Designing a minibinder against an archaeal bis(5'-nucleosyl)-tetraphosphatase

The target is bis(5'-nucleosyl)-tetraphosphatase (asymmetrical), from Archaea.

Target sequence: MVDERSAGAVVFIMSSNGSGKPEYLLLHYTAGHWDFPKGNIEAGETEKEAAAREIREETGIADVEFVEGFRQIISYRYRKARRLVNKEVVLFLARTKTRDVTISHEHIGFAWKDYDEAMKQLTYKNAKSLLEAAAQFMMKKEKQQAA

Starting binder sequence: QSLASNLSPDELERRFSEAAGQMDAAAFIKQLRRFMERFGDELRPRFEEILEDNFGAEAVRRFRQ

This is the structural model for those sequences.
Amino acid sequence: MVDERSAGAVVFIMSSNGSGKPEYLLLHYTAGHWDFPKGNIEAGETEKEAAAREIREETGIADVEFVEGFRQIISYRYRKARRLVNKEVVLFLARTKTRDVTISHEHIGFAWKDYDEAMKQLTYKNAKSLLEAAAQFMMKKEKQQAA
Amino acid sequence: QSLASNLSPDELERRFSEAAGQMDAAAFIKQLRRFMERFGDELRPRFEEILEDNFGAEAVRRFRQ
């Protein structure tokens, strides 16, 4: 059995109009799906080092700040050459102030979308569940800070 | 059709194999057809292998229609 591990993040930026609403970065992958930035964890990297590197490589964004306490795992299986591959993707929550994106060769587009529009655009059910968890986490954190 | 030059066939095959693990056969066939409409059909034999591996011969027959 071959296991693969990737890391990435739900990357968000606060709205430029000062509303306080986050917008989420979605990438349009060449294979046709919309998902968050992520990629394989390389030897010697922590999960956060891999996530930051993949975000920089795929989007040009280098100023991410990881939100403390958010770490989620998406798992799925697929077959290649009749071999079953168990894949895990570790996803963090990352704030940026950089709206400008330079997509990599793996992508055909990007978009900044609010929660509702991102939920419509995301291709996979597990990515939608991750976005819901990220949004709930941010709401919980805002409530704790306001108290 | 410039994206065919941006990723190798092997890299695209890996990406599509991963996608097959995250959606049902009907959705995956739609994604393959949209890709071929946009970028050409050079990967069709590899798509058929991925379909057979992940969804079986019936999915391949549906795709060939």

All structures and binding effects described here are computed predictions, and none comes from measurement.

What happens when the starting design takes S17A/F39T, in its second and third helices? The pair is computed to be favorable, and this design becomes the parent for the next step. Binder Ser17 rests against the target's Tyr78, and alanine keeps that contact while adding one with target Lys80. Binder Phe39 only grazes the target's Thr30 and Ile108, and threonine makes no lasting contact. Elsewhere, binder Arg38 leaves Ile108 and forms a hydrogen bond to the backbone of Thr30, while binder Gln31 loses touch with target Gly32. A methyl group may suit the ring of Tyr78 better than a hydroxyl does, but the swaps come together and neither can take the credit alone.

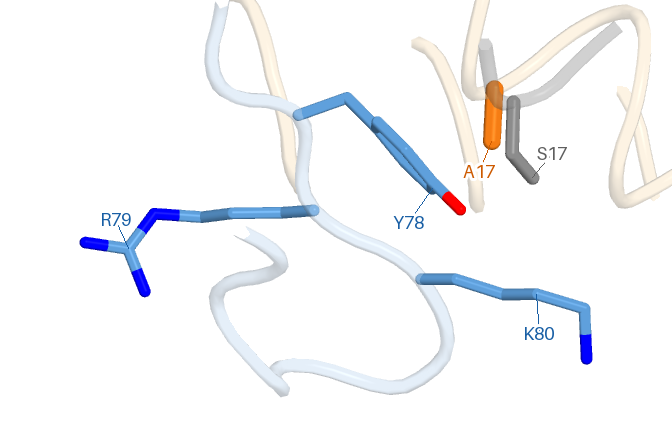
S17A beside target Tyr78, Arg79 and Lys80, with the old side chain in gray, the new one in orange and the target's residues in blue. These views use one predicted model apiece and draw its polar contacts as dashes; the text follows the consensus of the predictions, so the two can differ.

How does Q31W, in the third helix, compare with the parent? It is computed to be unfavorable and is dropped. Binder Gln31 lies against the target's Ala31 and hydrogen bonds to its backbone. Tryptophan does both and also reaches target Gly32 and His33. Binder Gln22 gains a hydrogen bond to target Asn126 and binder Phe35 meets Ala31, but binder Arg38 loses its bond to the backbone of target Thr30. The large ring may shift the helix against this target loop, at a cost that the extra contacts do not repay.

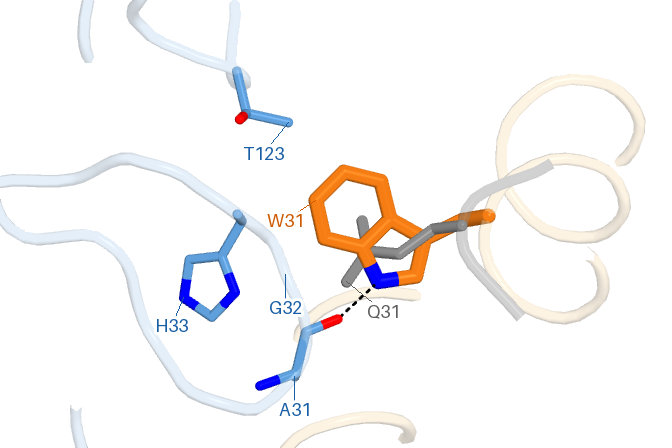
Q31W with target Ala31, Gly32, His33 and Thr123.

What does Q31M do at the same position? This swap is computed to be favorable, so it is carried forward. Methionine still sits against the target's Ala31 but gives up glutamine's hydrogen bond to the backbone. Since tryptophan keeps that bond and fares worse, the bond does not seem to decide matters. A slim, flexible, nonpolar side chain probably fits this spot better than either an amide or a bulky ring.

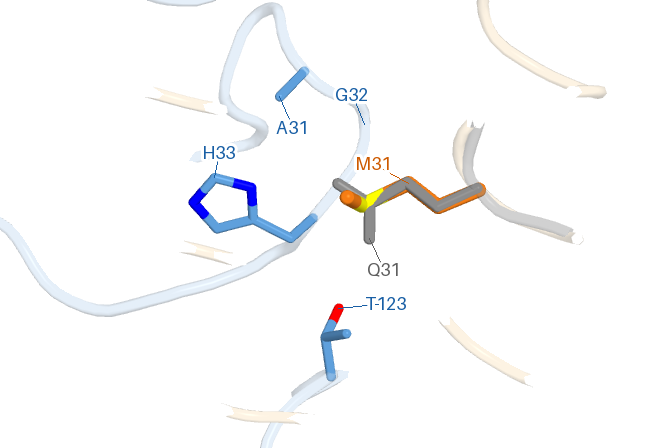
Q31M with target Ala31, Gly32, His33 and Thr123.

What follows from R14Q, in the second helix? The change is computed to be favorable and joins the parent. Binder Arg14 lies against the target's Lys80, putting one positive side chain beside another. Glutamine is neutral and forms hydrogen bonds with both Lys80 and target Tyr78. Relief from charge repulsion is a likely reason for the gain, perhaps helped by the new bonds.

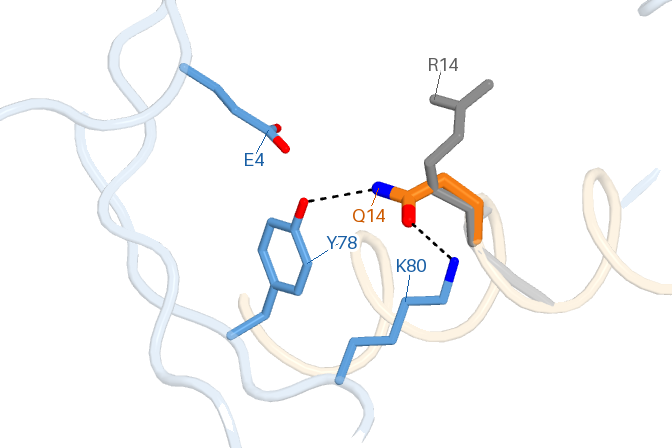
R14Q with target Glu4, Tyr78 and Lys80.

Does F16Y, also in the second helix, make a difference? It is computed to be neutral, and the parent keeps phenylalanine. Either ring at binder position 16 leans on the target's Ala31, and tyrosine adds a hydrogen bond to that residue's backbone. A hydroxyl must give up bonds to water to make one with a protein, which may be why the trade comes out even.

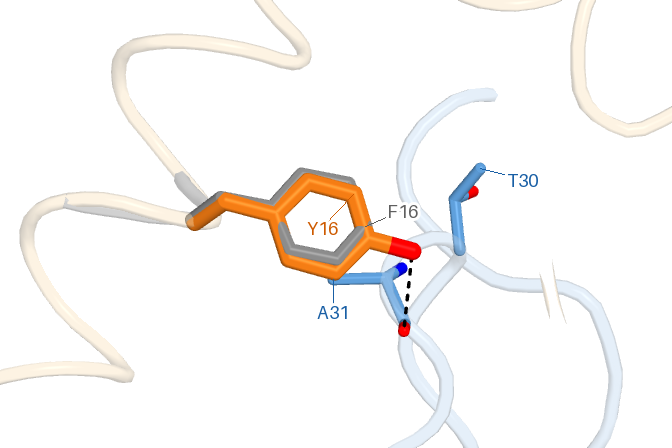
F16Y with target Thr30 and Ala31.

How does the design respond to N54V, in the fourth helix? The swap is computed to be unfavorable and is set aside. Binder Asn54 touches the target's Arg79 and hydrogen bonds to its backbone, whereas valine can only touch it. The second helix also changes its hold: binder Glu13 leaves target Lys80, binder Gln14 trades its hydrogen bond to Lys80 for simple contact, and binder Ala17 leaves target Tyr78, although binder Glu18 gains a bond to target Tyr76. Asparagine may anchor the binder along this strand, and valine's branched side chain is also generally less at home in a helix.

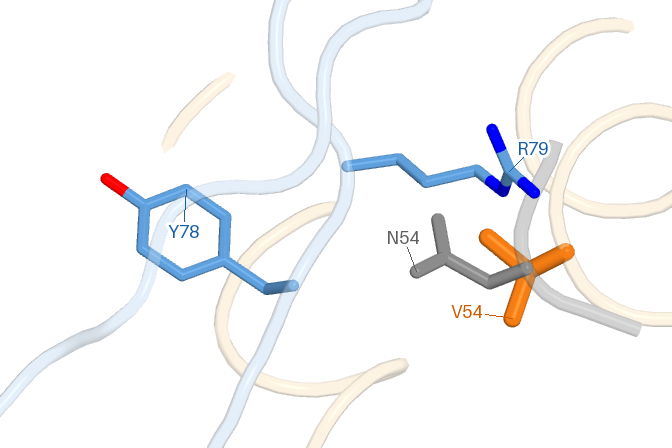
N54V with target Tyr78 and Arg79.

What comes of R15Y/Q22V, both in the second helix? Together they are computed to be unfavorable, and neither is kept. Binder Arg15 forms a salt bridge with the target's Glu106. Tyrosine replaces this with a hydrogen bond and adds contact with target Tyr29. Binder Gln22 lies against the target's Tyr76 and Tyr124 and hydrogen bonds to Tyr76, while valine keeps the packing without the bond. Binder Glu18 picks up a bond to Tyr76 and contact with target Lys87, binder Met31 reaches target His33, and binder Asn6 slips away from target His105. The cost could arise at either position, or at both.

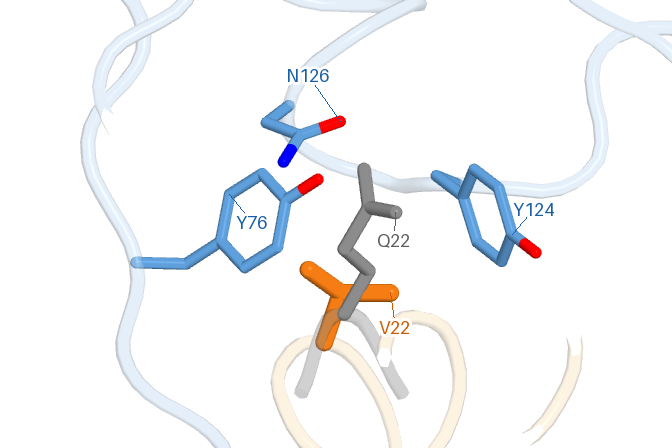
Q22V, one of the two swaps, with target Tyr76, Tyr124 and Asn126.

And what about R15M on its own? It is computed to be favorable, and methionine enters the parent. The salt bridge from binder Arg15 to target Glu106 disappears, and methionine instead settles among the target's Tyr29, Thr30, Ala31, His33 and Glu106. Binder Glu18 again gains a hydrogen bond to target Tyr76 and contact with target Lys87, but the previous step has these too, so they are unlikely to be the whole reason. Filling this hollow with a flexible nonpolar chain appears to be worth more than the charge pair. It also shows that losing the salt bridge need not be what harms R15Y/Q22V.

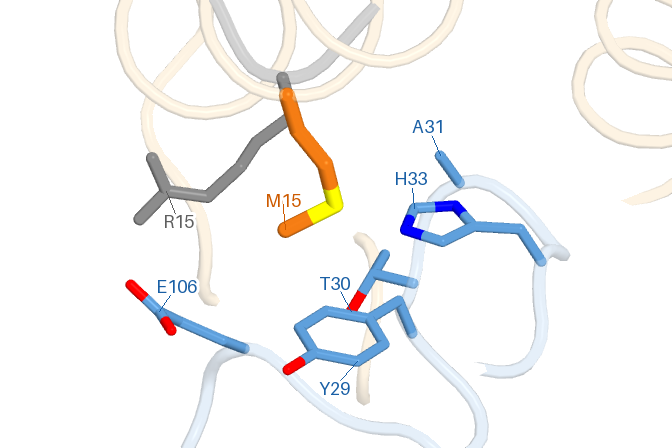
R15M with target Tyr29, Thr30, Ala31, His33 and Glu106.

What is the effect of E11D, early in the second helix? The swap is computed to be neither favorable nor unfavorable, so the parent stands. Binder Glu11 just brushes the target's His105, and the shorter aspartate has no persistent partner on the target. There seems to be little here to lose.

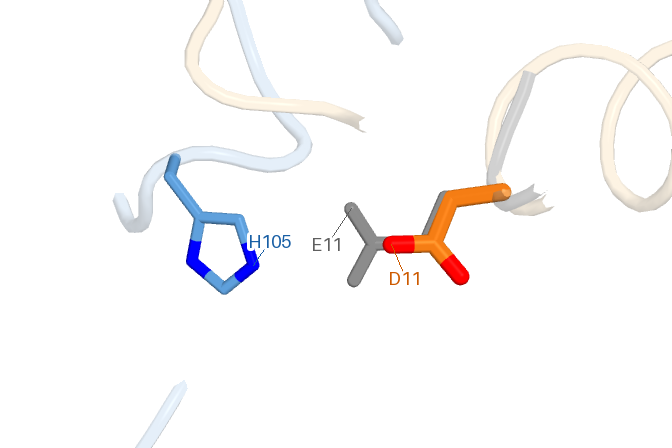
E11D with target His105.

How does L3Y fare, in the first helix? It is computed to make no real difference and is not adopted. Binder Leu3 has no regular contact with the target, while tyrosine reaches target Ile108. A touch at the rim of the interface probably buries too little surface to matter.

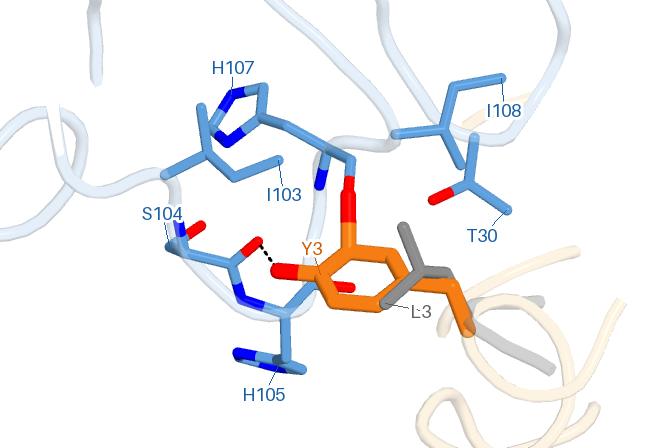
L3Y with target Thr30, Ile103, Ser104, His105, His107 and Ile108.

What does D53E bring to the fourth helix? The result is computed to be neutral, and aspartate stays. Binder Asp53 hydrogen bonds to the backbone of the target's Ala81 and Arg82 and rests against Arg82. Glutamate preserves those bonds and leans on target Lys80 instead. Either length of acidic side chain can apparently present a carboxylate to this loop.

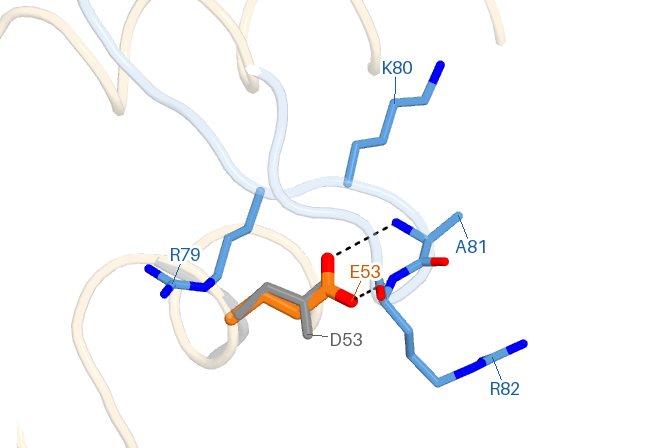
D53E with target Arg79, Lys80, Ala81 and Arg82.

Does E11V change the picture at position 11? This swap too is computed to be neutral and is left out. Valine loses binder Glu11's faint contact with target His105 and finds nothing in its place. With glutamate, aspartate and valine faring alike, neither charge nor length seems important here.

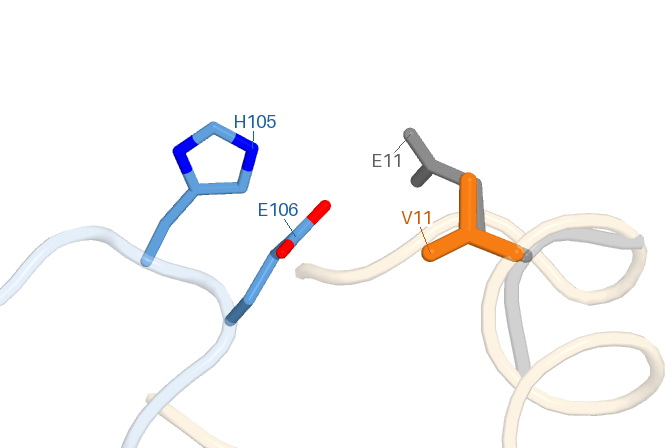
E11V with target His105 and Glu106.

What happens with A19W, in the second helix? It is computed to be strongly unfavorable, and the parent retains alanine. Binder Ala19 scarcely reaches the target's Tyr124. Tryptophan presses against the target's His33, Asp35 and Tyr124 and hydrogen bonds to His33, while binder Met31 moves from target Ala31 to His33. The new contacts look attractive, but they probably reflect crowding: a large ring in a space suited to a methyl group can displace its neighbors and cut off a charged group such as Asp35 from water.

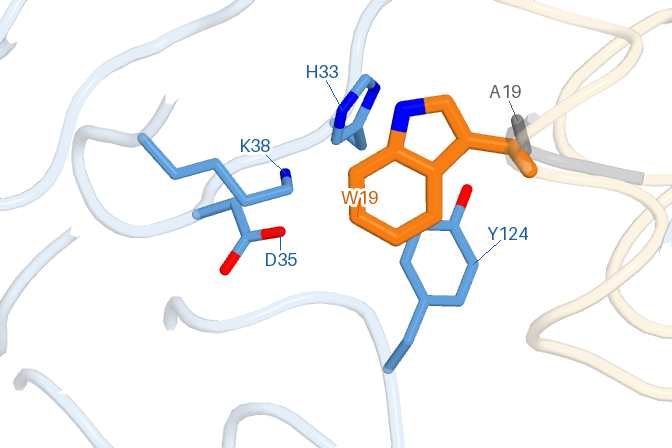
A19W with target His33, Asp35, Lys38 and Tyr124.

How does R38L, in the third helix, turn out? The swap is computed to leave things about level, and arginine remains. Binder Arg38 hydrogen bonds to the backbone of target Thr30, whereas leucine has no stable contact with the target. The bond thus appears dispensable, which makes its formation with S17A/F39T and its loss with Q31W weak explanations for those outcomes.

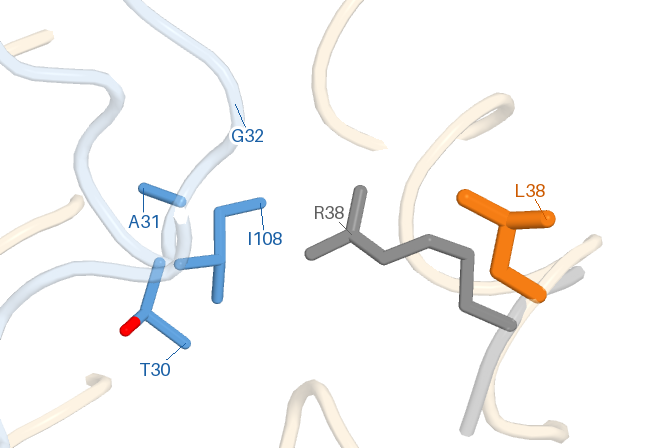
R38L with target Thr30, Ala31, Gly32 and Ile108.

What does Q14D do at position 14? It is computed to be neutral, so glutamine is kept. Binder Gln14's hydrogen bonds to the target's Tyr78 and Lys80 give way to a salt bridge between aspartate and Lys80. Binder Glu18 also gains a salt bridge with target Lys38 and rests against target Tyr76. Glutamine improves on arginine and aspartate matches glutamine, which suggests that avoiding a positive charge matters more than supplying a negative one.

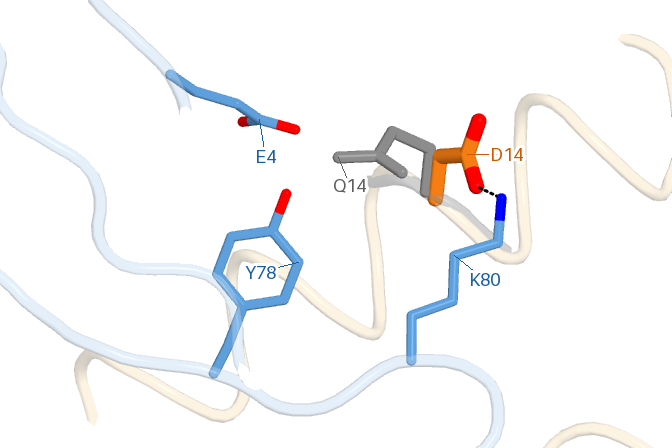
Q14D with target Glu4, Tyr78 and Lys80.

What is the outcome of E18Q, in the second helix? No appreciable change is computed, and the parent is left as it is. Binder Glu18 forms a salt bridge with the target's Lys87, hydrogen bonds to target Tyr76 and lies against target Tyr78, but it also sits near the negative charge of target Glu4. Glutamine keeps only the contact with Tyr78. The lost attractions and the relieved repulsion may roughly cancel.

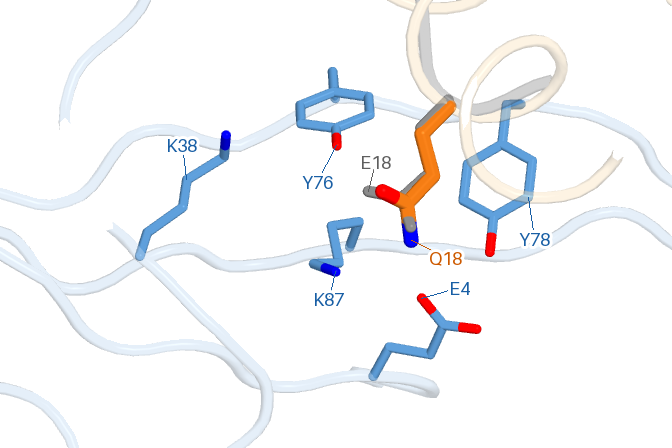
E18Q with target Glu4, Lys38, Tyr76, Tyr78 and Lys87.

The best design overall carries R14Q/R15M/S17A/Q31M/F39T. It is computed to be far more favorable than the starting design, and its interface is predicted with confidence.

Final binder sequence: QSLASNLSPDELEQMFAEAAGQMDAAAFIKMLRRFMERTGDELRPRFEEILEDNFGAEAVRRFRQ

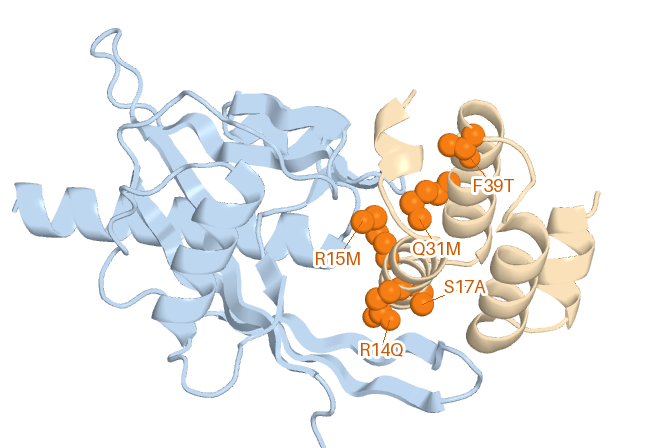
The whole final complex, with the target in pale blue, the binder in pale orange and the side chains that differ from the start as orange spheres.

For this target, the predictions favor a binder whose second helix carries much of the interface, supported by the third and fourth. Against the target's stretch from Tyr29 to His33, they favor flexible nonpolar side chains, with methionine at binder positions 15 and 31 and either phenylalanine or tyrosine at 16. Beside the target's Tyr78 and Lys80, they favor a neutral polar or acidic residue at binder position 14. Alanine serves at 17, though it is tested only together with threonine at 39, and glutamate or glutamine serves at 18. Binder Gln22 lies against the target's Tyr76 and Tyr124, but its own contribution is never isolated. Along the target backbone from Arg79 to Arg82, the predictions favor hydrogen bonding partners, with asparagine at binder position 54 and either acid at 53. Binder positions 3, 11 and 38 tolerate the swaps tried. The predictions weigh against arginine at 14, valine at 54, tryptophan at 31 and, above all, tryptophan at 19, where the small alanine is much preferred.